# Antibody Fv design against the guanylate cyclase domain of mimivirus R831

The target is the guanylate cyclase domain of the putative serine/threonine-protein kinase/receptor R831 from Acanthamoeba polyphaga mimivirus.

Target sequence: TVAFIDIISASKLWEYDPDGMCESTKMYNEIIRRVTKKYGGYESFISKDRNSGEGSFCLVFSDAIQAINSCEEMQLQLLNANWPKKILQHPAAAEEFDRTDQLIFRGLRVRMALHCGSVKISQDPMTRKYQYSGSTVNITGKIT

Starting heavy and light chains, each numbered sequentially: VH: QITLKESGPTLVKPTQTLTLTCTVSGFSVSDYEIHWIRQPPGKALEWLGVIFVLDFKKYNAAFMSRLTITKDNSKNQVVLTMNNMDPVDTATYYCARGGLDVDGFEYWGQGTLVTVSS VL: DIQMTQSPSSLSASVGDRVTITCKASQDIEDELAWYQQKPGKAPKLLIYDATSRATGVPDRFSGSGYGTDFTFTISSLQPEDIATYFCQQLYSVPATFGQGTKLEIK

Computed backbone of the complex, before any changes:
Amino acid sequence: TVAFIDIISASKLWEYDPDGMCESTKMYNEIIRRVTKKYGGYESFISKDRNSGEGSFCLVFSDAIQAINSCEEMQLQLLNANWPKKILQHPAAAEEFDRTDQLIFRGLRVRMALHCGSVKISQDPMTRKYQYSGSTVNITGKIT
Amino acid sequence: QITLKESGPTLVKPTQTLTLTCTVSGFSVSDYEIHWIRQPPGKALEWLGVIFVLDFKKYNAAFMSRLTITKDNSKNQVVLTMNNMDPVDTATYYCARGGLDVDGFEYWGQGTLVTVSS
Amino acid sequence: DIQMTQSPSSLSASVGDRVTITCKASQDIEDELAWYQQKPGKAPKLLIYDATSRATGVPDRFSGSGYGTDFTFTISSLQPEDIATYFCQQLYSVPATFGQGTKLEIK
Repeated sequence: TVAFIDIISASKLWEYDPDGMCESTKMYNEIIRRVTKKYGGYESFISKDRNSGEGSFCLVFSDAIQAINSCEEMQLQLLNANWPKKILQHPAAAEEFDRTDQLIFRGLRVRMALHCGSVKISQDPMTRKYQYSGSTVNITGKIT
Repeated sequence: QITLKESGPTLVKPTQTLTLTCTVSGFSVSDYEIHWIRQPPGKALEWLGVIFVLDFKKYNAAFMSRLTITKDNSKNQVVLTMNNMDPVDTATYYCARGGLDVDGFEYWGQGTLVTVSS
Repeated sequence: DIQMTQSPSSLSASVGDRVTITCKASQDIEDELAWYQQKPGKAPKLLIYDATSRATGVPDRFSGSGYGTDFTFTISSLQPEDIATYFCQQLYSVPATFGQGTKLEIK
């Protein structure tokens, strides 16, 4: 199972607070790497371009359950991370609550796409974004 | 037991195409990405490229115009092809794999010396 | 590309000595640095990954430290079998790049 992970609206946050975003992406990277190892996954070197500022990860897991559990724990740890105050003031990273006043977003909002089985994946040479075809399971910012 | 082994010609003439095969056992190339690295005699190691489990490739820009990495999951093999060989390409060529939760090349082949000479 | 610079280029020490080798990255690579041992005619052997973690089966006398751009590799008590060339590698960004190596000899 392959997981593709990136930061939603990263460019807007970089424009808004470059220093805060530098600190935030370091925390984000550490969380992703630590939780990946906890669930027996590994980070592909093919995705390592951390100078892009997009927070892109390509992770490989032995099965889909490990990948899902890893992504869920990542979302929980990202919610609870000690984000810079200025970053939390921007709409792309601000706290968001559901109808029962439960916190559902706080800090960097992170998109996670899980691919099981054989899929075709291509990279746009201009944007370096991956394009996907095949079966996909999406996980974005959900906390129970 | 995890092993990797490079095989192919040890002598290549200038302008010829080099083809090296990495044969692995103890794991499947469908589950792990494979890297190619070379070491010119007496010099530092040079990373050439990687092939991902989903057949995406990333190459070192210095070699990208003449380098191709492919794989055959049924044979558990990864193939390096390098066009237009030159005497400066004389080196020991290695294939390598990372560990399960290790950020580094934990498993290496024994290496094969390729000499490019008239 | 990220340049990795090692110091010293060669080193001579006695059995039992503490040996220190440094590696400097041309930009911040966080902790994504590995240390390898290479004996003549052999493939490299991974000793340290993520700057400080020992690979499986690597003796306790080998250690690493550092973060950002400045990294240190230490052998706490040199053994006769530690004669080799040692080098660092960054795994922060494509392409992976290696230090030029430090040749270690025993007096």

All structures and effects on binding described here are predicted by computation, and none has been measured.

## Heavy CDR3 and light CDR1

Round 1 applies heavy Leu100→Pro + light Asp31→Lys + light Glu32→Asp to the starting design, whose pose is too uncertain to assign contacts. The variant scores above the start and becomes the baseline. Light Asp32 forms a salt bridge with target Arg33, heavy Pro100 grazes target Gly41 and Tyr42, and light Lys31 has no consistent partner. Proline may stiffen its loop, but no single replacement can be credited.

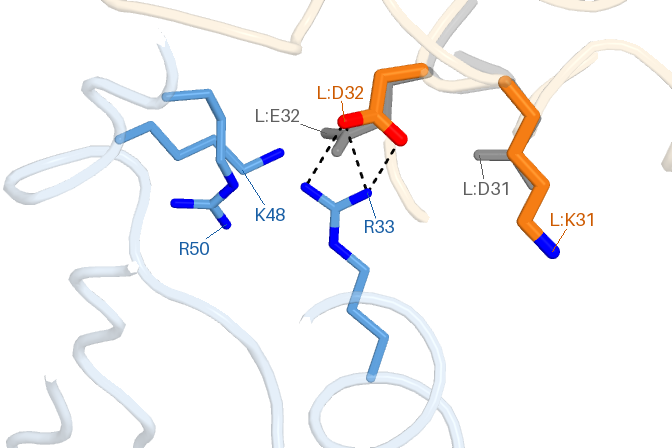
Light Glu32→Asp + light Asp31→Lys, with old side chains gray, new ones orange, and target Arg33, Lys48 and Arg50 blue. Here and below, any dashes link polar atoms that lie close in one sampled model; some don't hold up in repeat predictions, and the text doesn't count them.

## Heavy CDR2 and CDR1

Round 2 tests heavy Phe56→Ile + heavy Lys58→Leu + light Asp32→Glu. Both original heavy residues rest against target Ile46, the phenylalanine also meets target Ile121, and the aspartate pairs with target Arg33. The combination is predicted to impair binding. No reliable pose remains, possibly because isoleucine cannot span the hydrophobic surface that the ring covers.

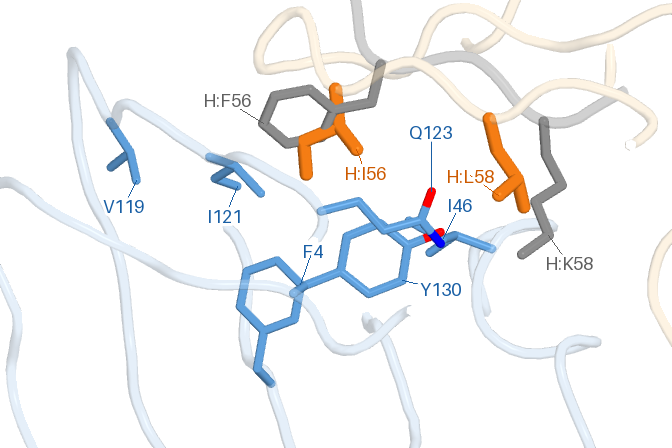
Heavy Phe56→Ile + heavy Lys58→Leu, with target Ile46, Ile121 and Tyr130.

In round 3, heavy Leu54→Glu + heavy Lys58→Leu replaces a leucine touching target Val2 and Val119 and a lysine touching target Ile46. The pair scores below the baseline. Its placement is uncertain, and a charge beside the valines may be costly in this version of the loop.

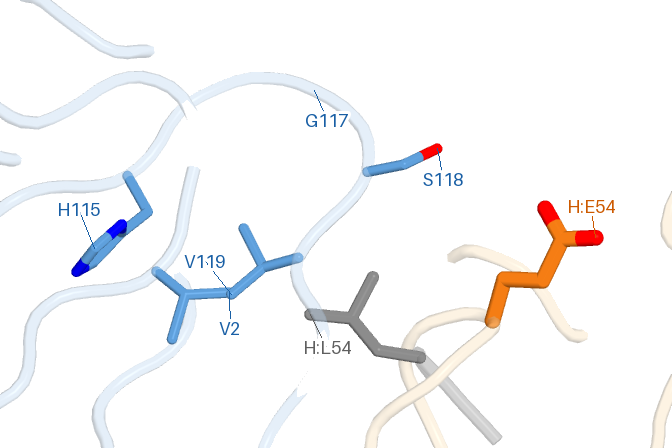
Heavy Leu54→Glu, with target Val2 and Val119.

Round 4 makes heavy Glu33→Thr + light Leu91→Tyr. The glutamate hydrogen-bonds to target Ser44 and the Phe45 backbone, while the leucine contacts target Phe45 and bonds through its backbone to target Lys48. Predicted binding is impaired. The complex is poorly defined, perhaps because threonine is too short to keep the glutamate's hydrogen bonds.

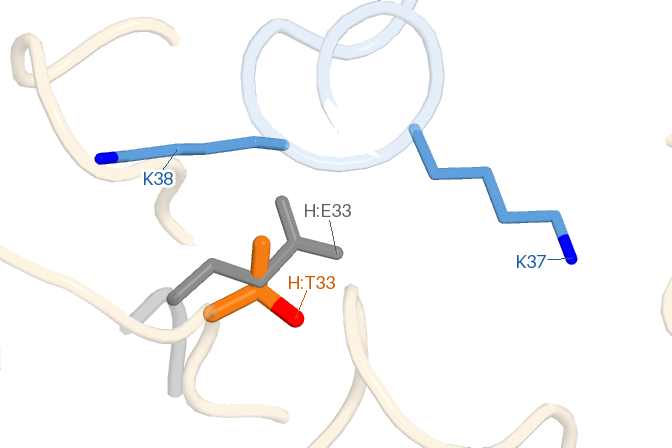
Heavy Glu33→Thr, with target Lys37 and Lys38 and the old binder overlaid on the new pose.

Round 5 combines heavy His35→Ile + light Asp32→Glu, at residues contacting target Phe45 and Arg33, respectively. This pair is predicted to improve binding and becomes the baseline. Heavy Ile35 keeps the contact with target Phe45 and heavy Phe105 joins it, although heavy Val50 leaves target Ile46 and heavy Leu54 leaves target Val119. Light Glu32 bridges to target Arg33, Lys48 and Arg50, despite the nearby negative charge of target Glu43. A more hydrophobic setting for the ring and a longer acidic side chain may both contribute.

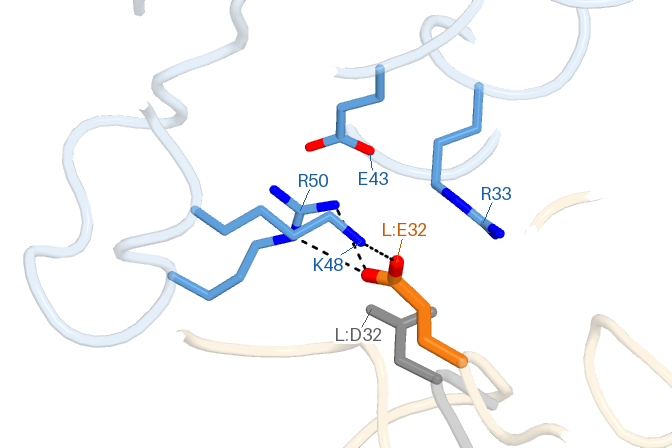
Light Asp32→Glu, with target Arg33, Glu43, Lys48 and Arg50.

## The target's hydrophobic patch and basic helix

Round 6 introduces heavy Phe52→Ser + heavy Asp103→Phe + light Ala96→Trp. Heavy Phe52 covers target Val2, Ser44, Ile46, Cys58 and Val60, the aspartate pairs with target Arg33 and Lys37, and the alanine touches target Phe45. The variant scores about level with the baseline and is not kept. In a shifted pose, heavy Ser52 retains only target Ile46, both new rings meet target Phe45 and Lys48, and heavy CDR1 loses contacts with target Tyr42. Gains and losses plausibly cancel.

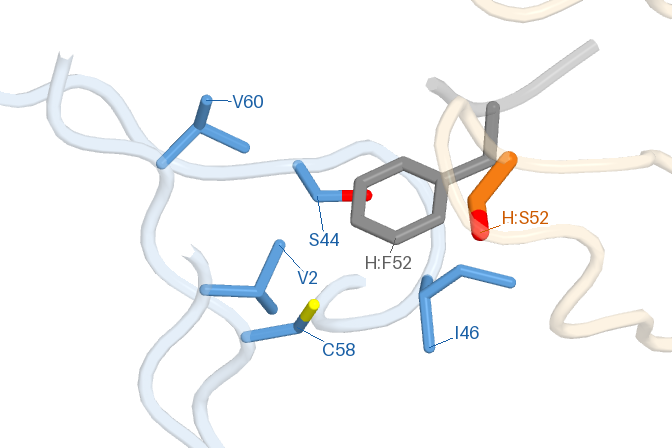
Heavy Phe52→Ser, with target Val2, Ile46 and Val60.

Round 7 tries light Asp28→Trp + light Glu32→Asp + light Asp50→Tyr. On the target, the first acid pairs with Lys26, the second with Arg33, Lys48 and Arg50, and the third with Arg33 and Lys37. The design scores far below the baseline. It lacks a dependable pose, probably reflecting reduced charge complementarity with this basic surface.

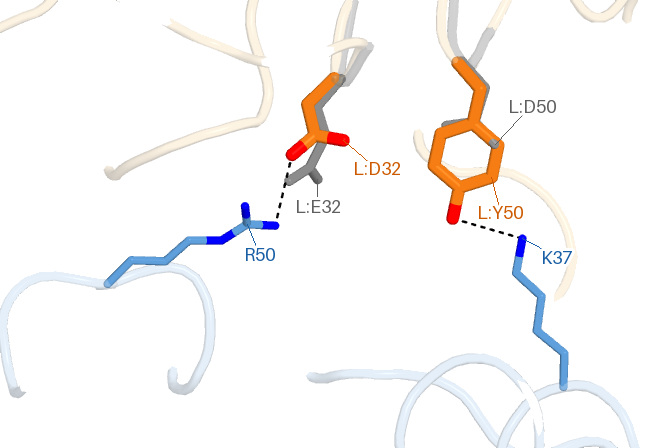
Light Glu32→Asp + light Asp50→Tyr, with target Lys37 and Arg50 and the old binder overlaid on the new pose.

In round 8, heavy Phe52→Asp + heavy Asp103→Lys + light Glu32→Tyr alters the ring on the hydrophobic patch and acids that pair with target Arg33 and its basic neighbors. A large impairment of binding is predicted. The Fv cannot be placed with confidence; likely causes include an acid on nonpolar surface and a lysine facing positive charges.

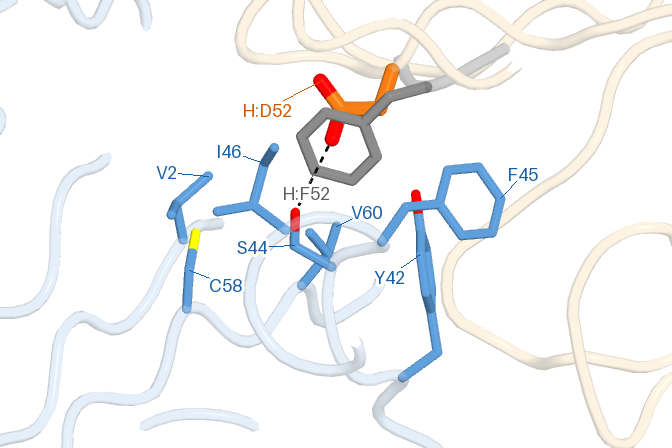
Heavy Phe52→Asp, with target Val2, Ile46 and Val60.

Round 9 joins heavy Phe52→Ser + heavy Leu54→Glu + heavy Lys58→Leu. The phenylalanine covers the same patch, where the leucine touches target Val2 and the lysine target Ile46. The result scores above the baseline and replaces it. Heavy Ser52 only brushes target Ser44 and Ile46, but heavy Glu54 lies against target Ile121, heavy Leu58 against target Phe45 and Asp49, and heavy Val53 against target Val60. Some polar contacts disappear, including the bridge from light Glu32 to target Lys48. The small serine may let the loop accommodate the pair disfavored in round 3, although the round 5 replacements are now present too.

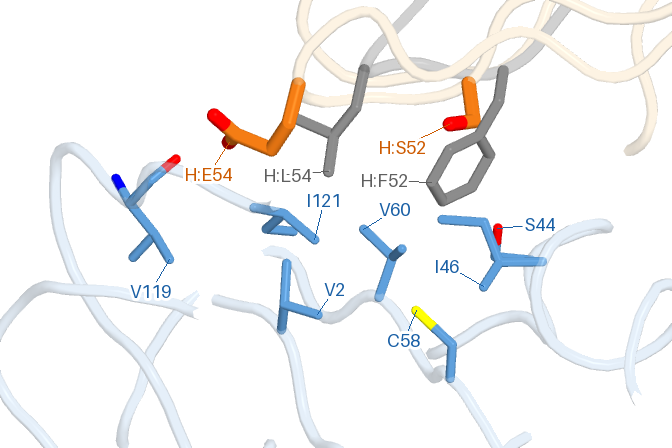
Heavy Phe52→Ser + heavy Leu54→Glu, with target Ser44, Ile46, Val60 and Ile121.

Round 10 examines heavy Ser52→Leu + heavy Leu58→Lys + light Glu32→Asp. The serine makes little contact, the leucine meets target Phe45 and Asp49, and the glutamate lies along and pairs with target Arg33. The set is predicted to impair binding greatly. Heavy Leu52 reaches target Val2, Ile46 and Val60, heavy Lys58 meets target Ile46, and light Asp32 keeps only the salt bridge. Heavy Val53 loses target Val60 and hydrogen bonds to target Tyr42 and Asn29 are lost, so refilling the patch apparently does not compensate.

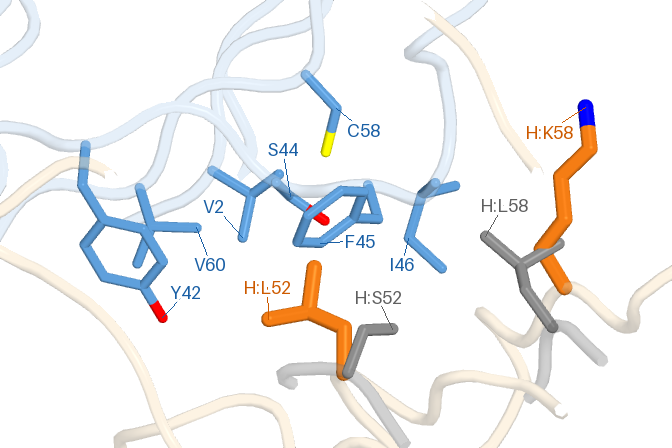
Heavy Ser52→Leu + heavy Leu58→Lys, with target Val2, Phe45, Ile46 and Val60.

## Around target Tyr42, Phe45 and Lys48

Round 11 makes heavy Glu33→Val + heavy Gly99→Phe + light Gln27→Thr. The glutamate touches target Tyr42 and bonds to target Ser44 and the Phe45 backbone, the glycine skims target Tyr42, and the glutamine has no stable partner. This variant scores far below the baseline. No clear pose emerges. Like round 4, this suggests that the glutamate's hydrogen bonds matter, though a ring in place of glycine could also crowd the site.

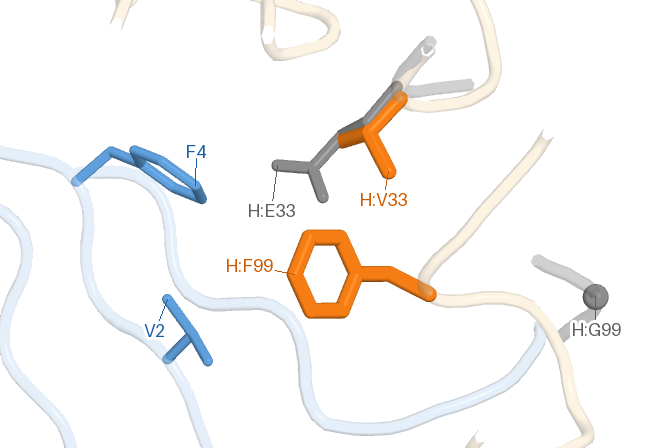
Heavy Glu33→Val + heavy Gly99→Phe, with target Val2 and Phe4 and the old binder overlaid on the new pose.

Round 12 tests heavy Ser30→Ala + heavy Leu58→Lys + light Glu32→Asp. The serine has no lasting contact, whereas the leucine engages target Phe45 and Asp49 and the glutamate target Arg33. The design scores below the baseline. Heavy Ala30 stays free, heavy Lys58 meets target Ile46, and light Asp32 bridges to target Arg33 and Arg50 as light Glu30 loses its bridge to the former. The reversions shared with round 10 are the likely cost, and heavy Leu52 may explain the larger drop there.

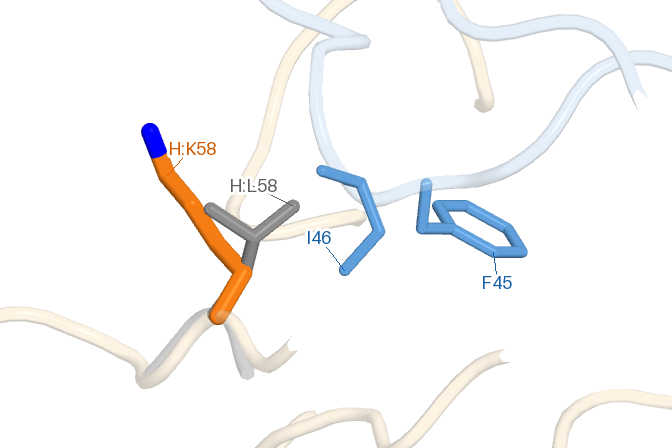
Heavy Leu58→Lys, with target Phe45 and Ile46 and the old binder overlaid on the new pose.

In round 13, heavy Leu58→Thr + light Val94→Ile changes that same leucine and a valine that touches target Lys48 and shares a backbone hydrogen bond with it. Predicted binding is severely impaired. The pose becomes uncertain. Threonine may cover target Phe45 poorly, or isoleucine may disturb the close backbone pairing.

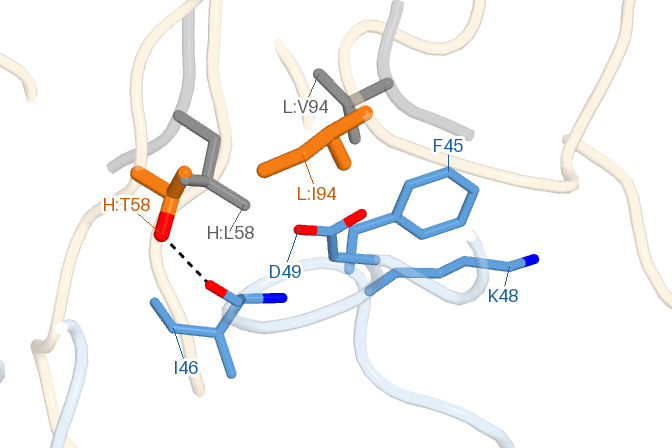
Light Val94→Ile + heavy Leu58→Thr, with target Phe45, Lys48 and Asp49.

Round 14 applies heavy Tyr32→Trp + light Asp50→Tyr, where the tyrosine rests on target Tyr42 and the aspartate pairs with target Lys37. The pair scores far below the baseline. Heavy Trp32 keeps the ring contact and light Tyr50 leans on target Arg33. Although heavy Asp103 gains a bridge to target Lys48, bridges to target Lys26, Arg33 and Lys37 are lost. As in round 7, weaker charge pairing is the likely cause.

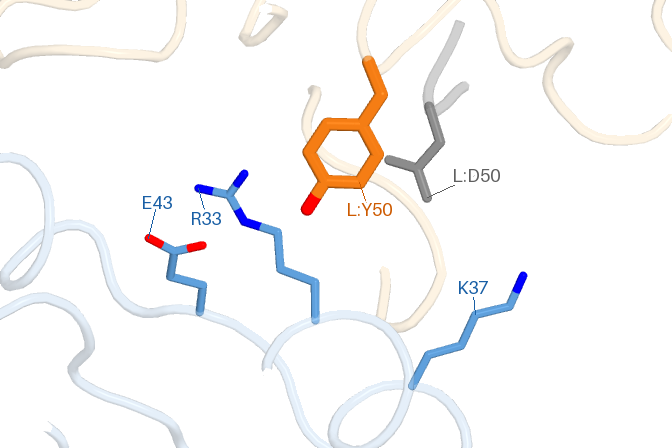
Light Asp50→Tyr, with target Arg33, Lys37 and Glu43.

Round 15 introduces heavy Tyr32→Val + heavy Ile35→Phe, at residues touching target Tyr42 and Phe45, respectively. Predicted binding is essentially unchanged, and the baseline stays. Heavy Val32 scarcely reaches target Tyr42, and heavy Phe35 contacts target Phe45 while heavy Leu58 and Phe105 lose it. New contacts from light Glu32 to target Lys48 and from light Ser93 to target Arg50 may offset these losses.

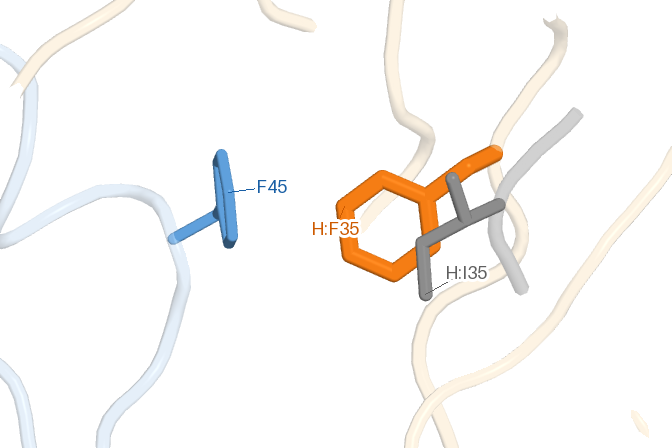
Heavy Ile35→Phe, with target Phe45.

## The whole interface

The best design comes from round 9 and scores far above the start, with a moderately confident predicted interface. It carries heavy Ile35, Ser52, Glu54, Leu58 and Pro100, and light Lys31.

Final sequence: VH: QITLKESGPTLVKPTQTLTLTCTVSGFSVSDYEIIWIRQPPGKALEWLGVISVEDFKLYNAAFMSRLTITKDNSKNQVVLTMNNMDPVDTATYYCARGGPDVDGFEYWGQGTLVTVSS VL: DIQMTQSPSSLSASVGDRVTITCKASQDIEKELAWYQQKPGKAPKLLIYDATSRATGVPDRFSGSGYGTDFTFTISSLQPEDIATYFCQQLYSVPATFGQGTKLEIK

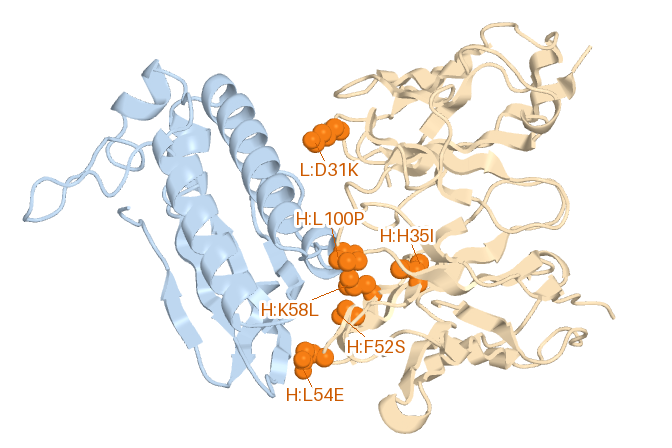
The final complex, with the target pale blue, the binder pale orange and side chains that differ from the start as orange spheres.

The predictions favor hydrophobic side chains around target Phe45, supplied by heavy Ile35, Trp47, Val50, Leu58 and Phe105, and an aromatic heavy Phe56 against target Ile46, Ile121 and Tyr130. A small heavy Ser52 is favored in combination with heavy Glu54 and Leu58. Hydrogen bonds come from heavy Glu33 to target Ser44 and the Phe45 backbone, and from the backbones of light Leu91 and Val94 to target Lys48. Acids at light 28, 30, 32 and 50 and heavy 103 complement target Lys26, Arg33 and Lys37.

The predictions disfavor trading the light-chain acids for aromatics, shortening heavy Glu33, and making heavy Leu58 polar in the final loop. Every round changes several residues, so these preferences are inferred from combinations and may depend on the neighboring side chains.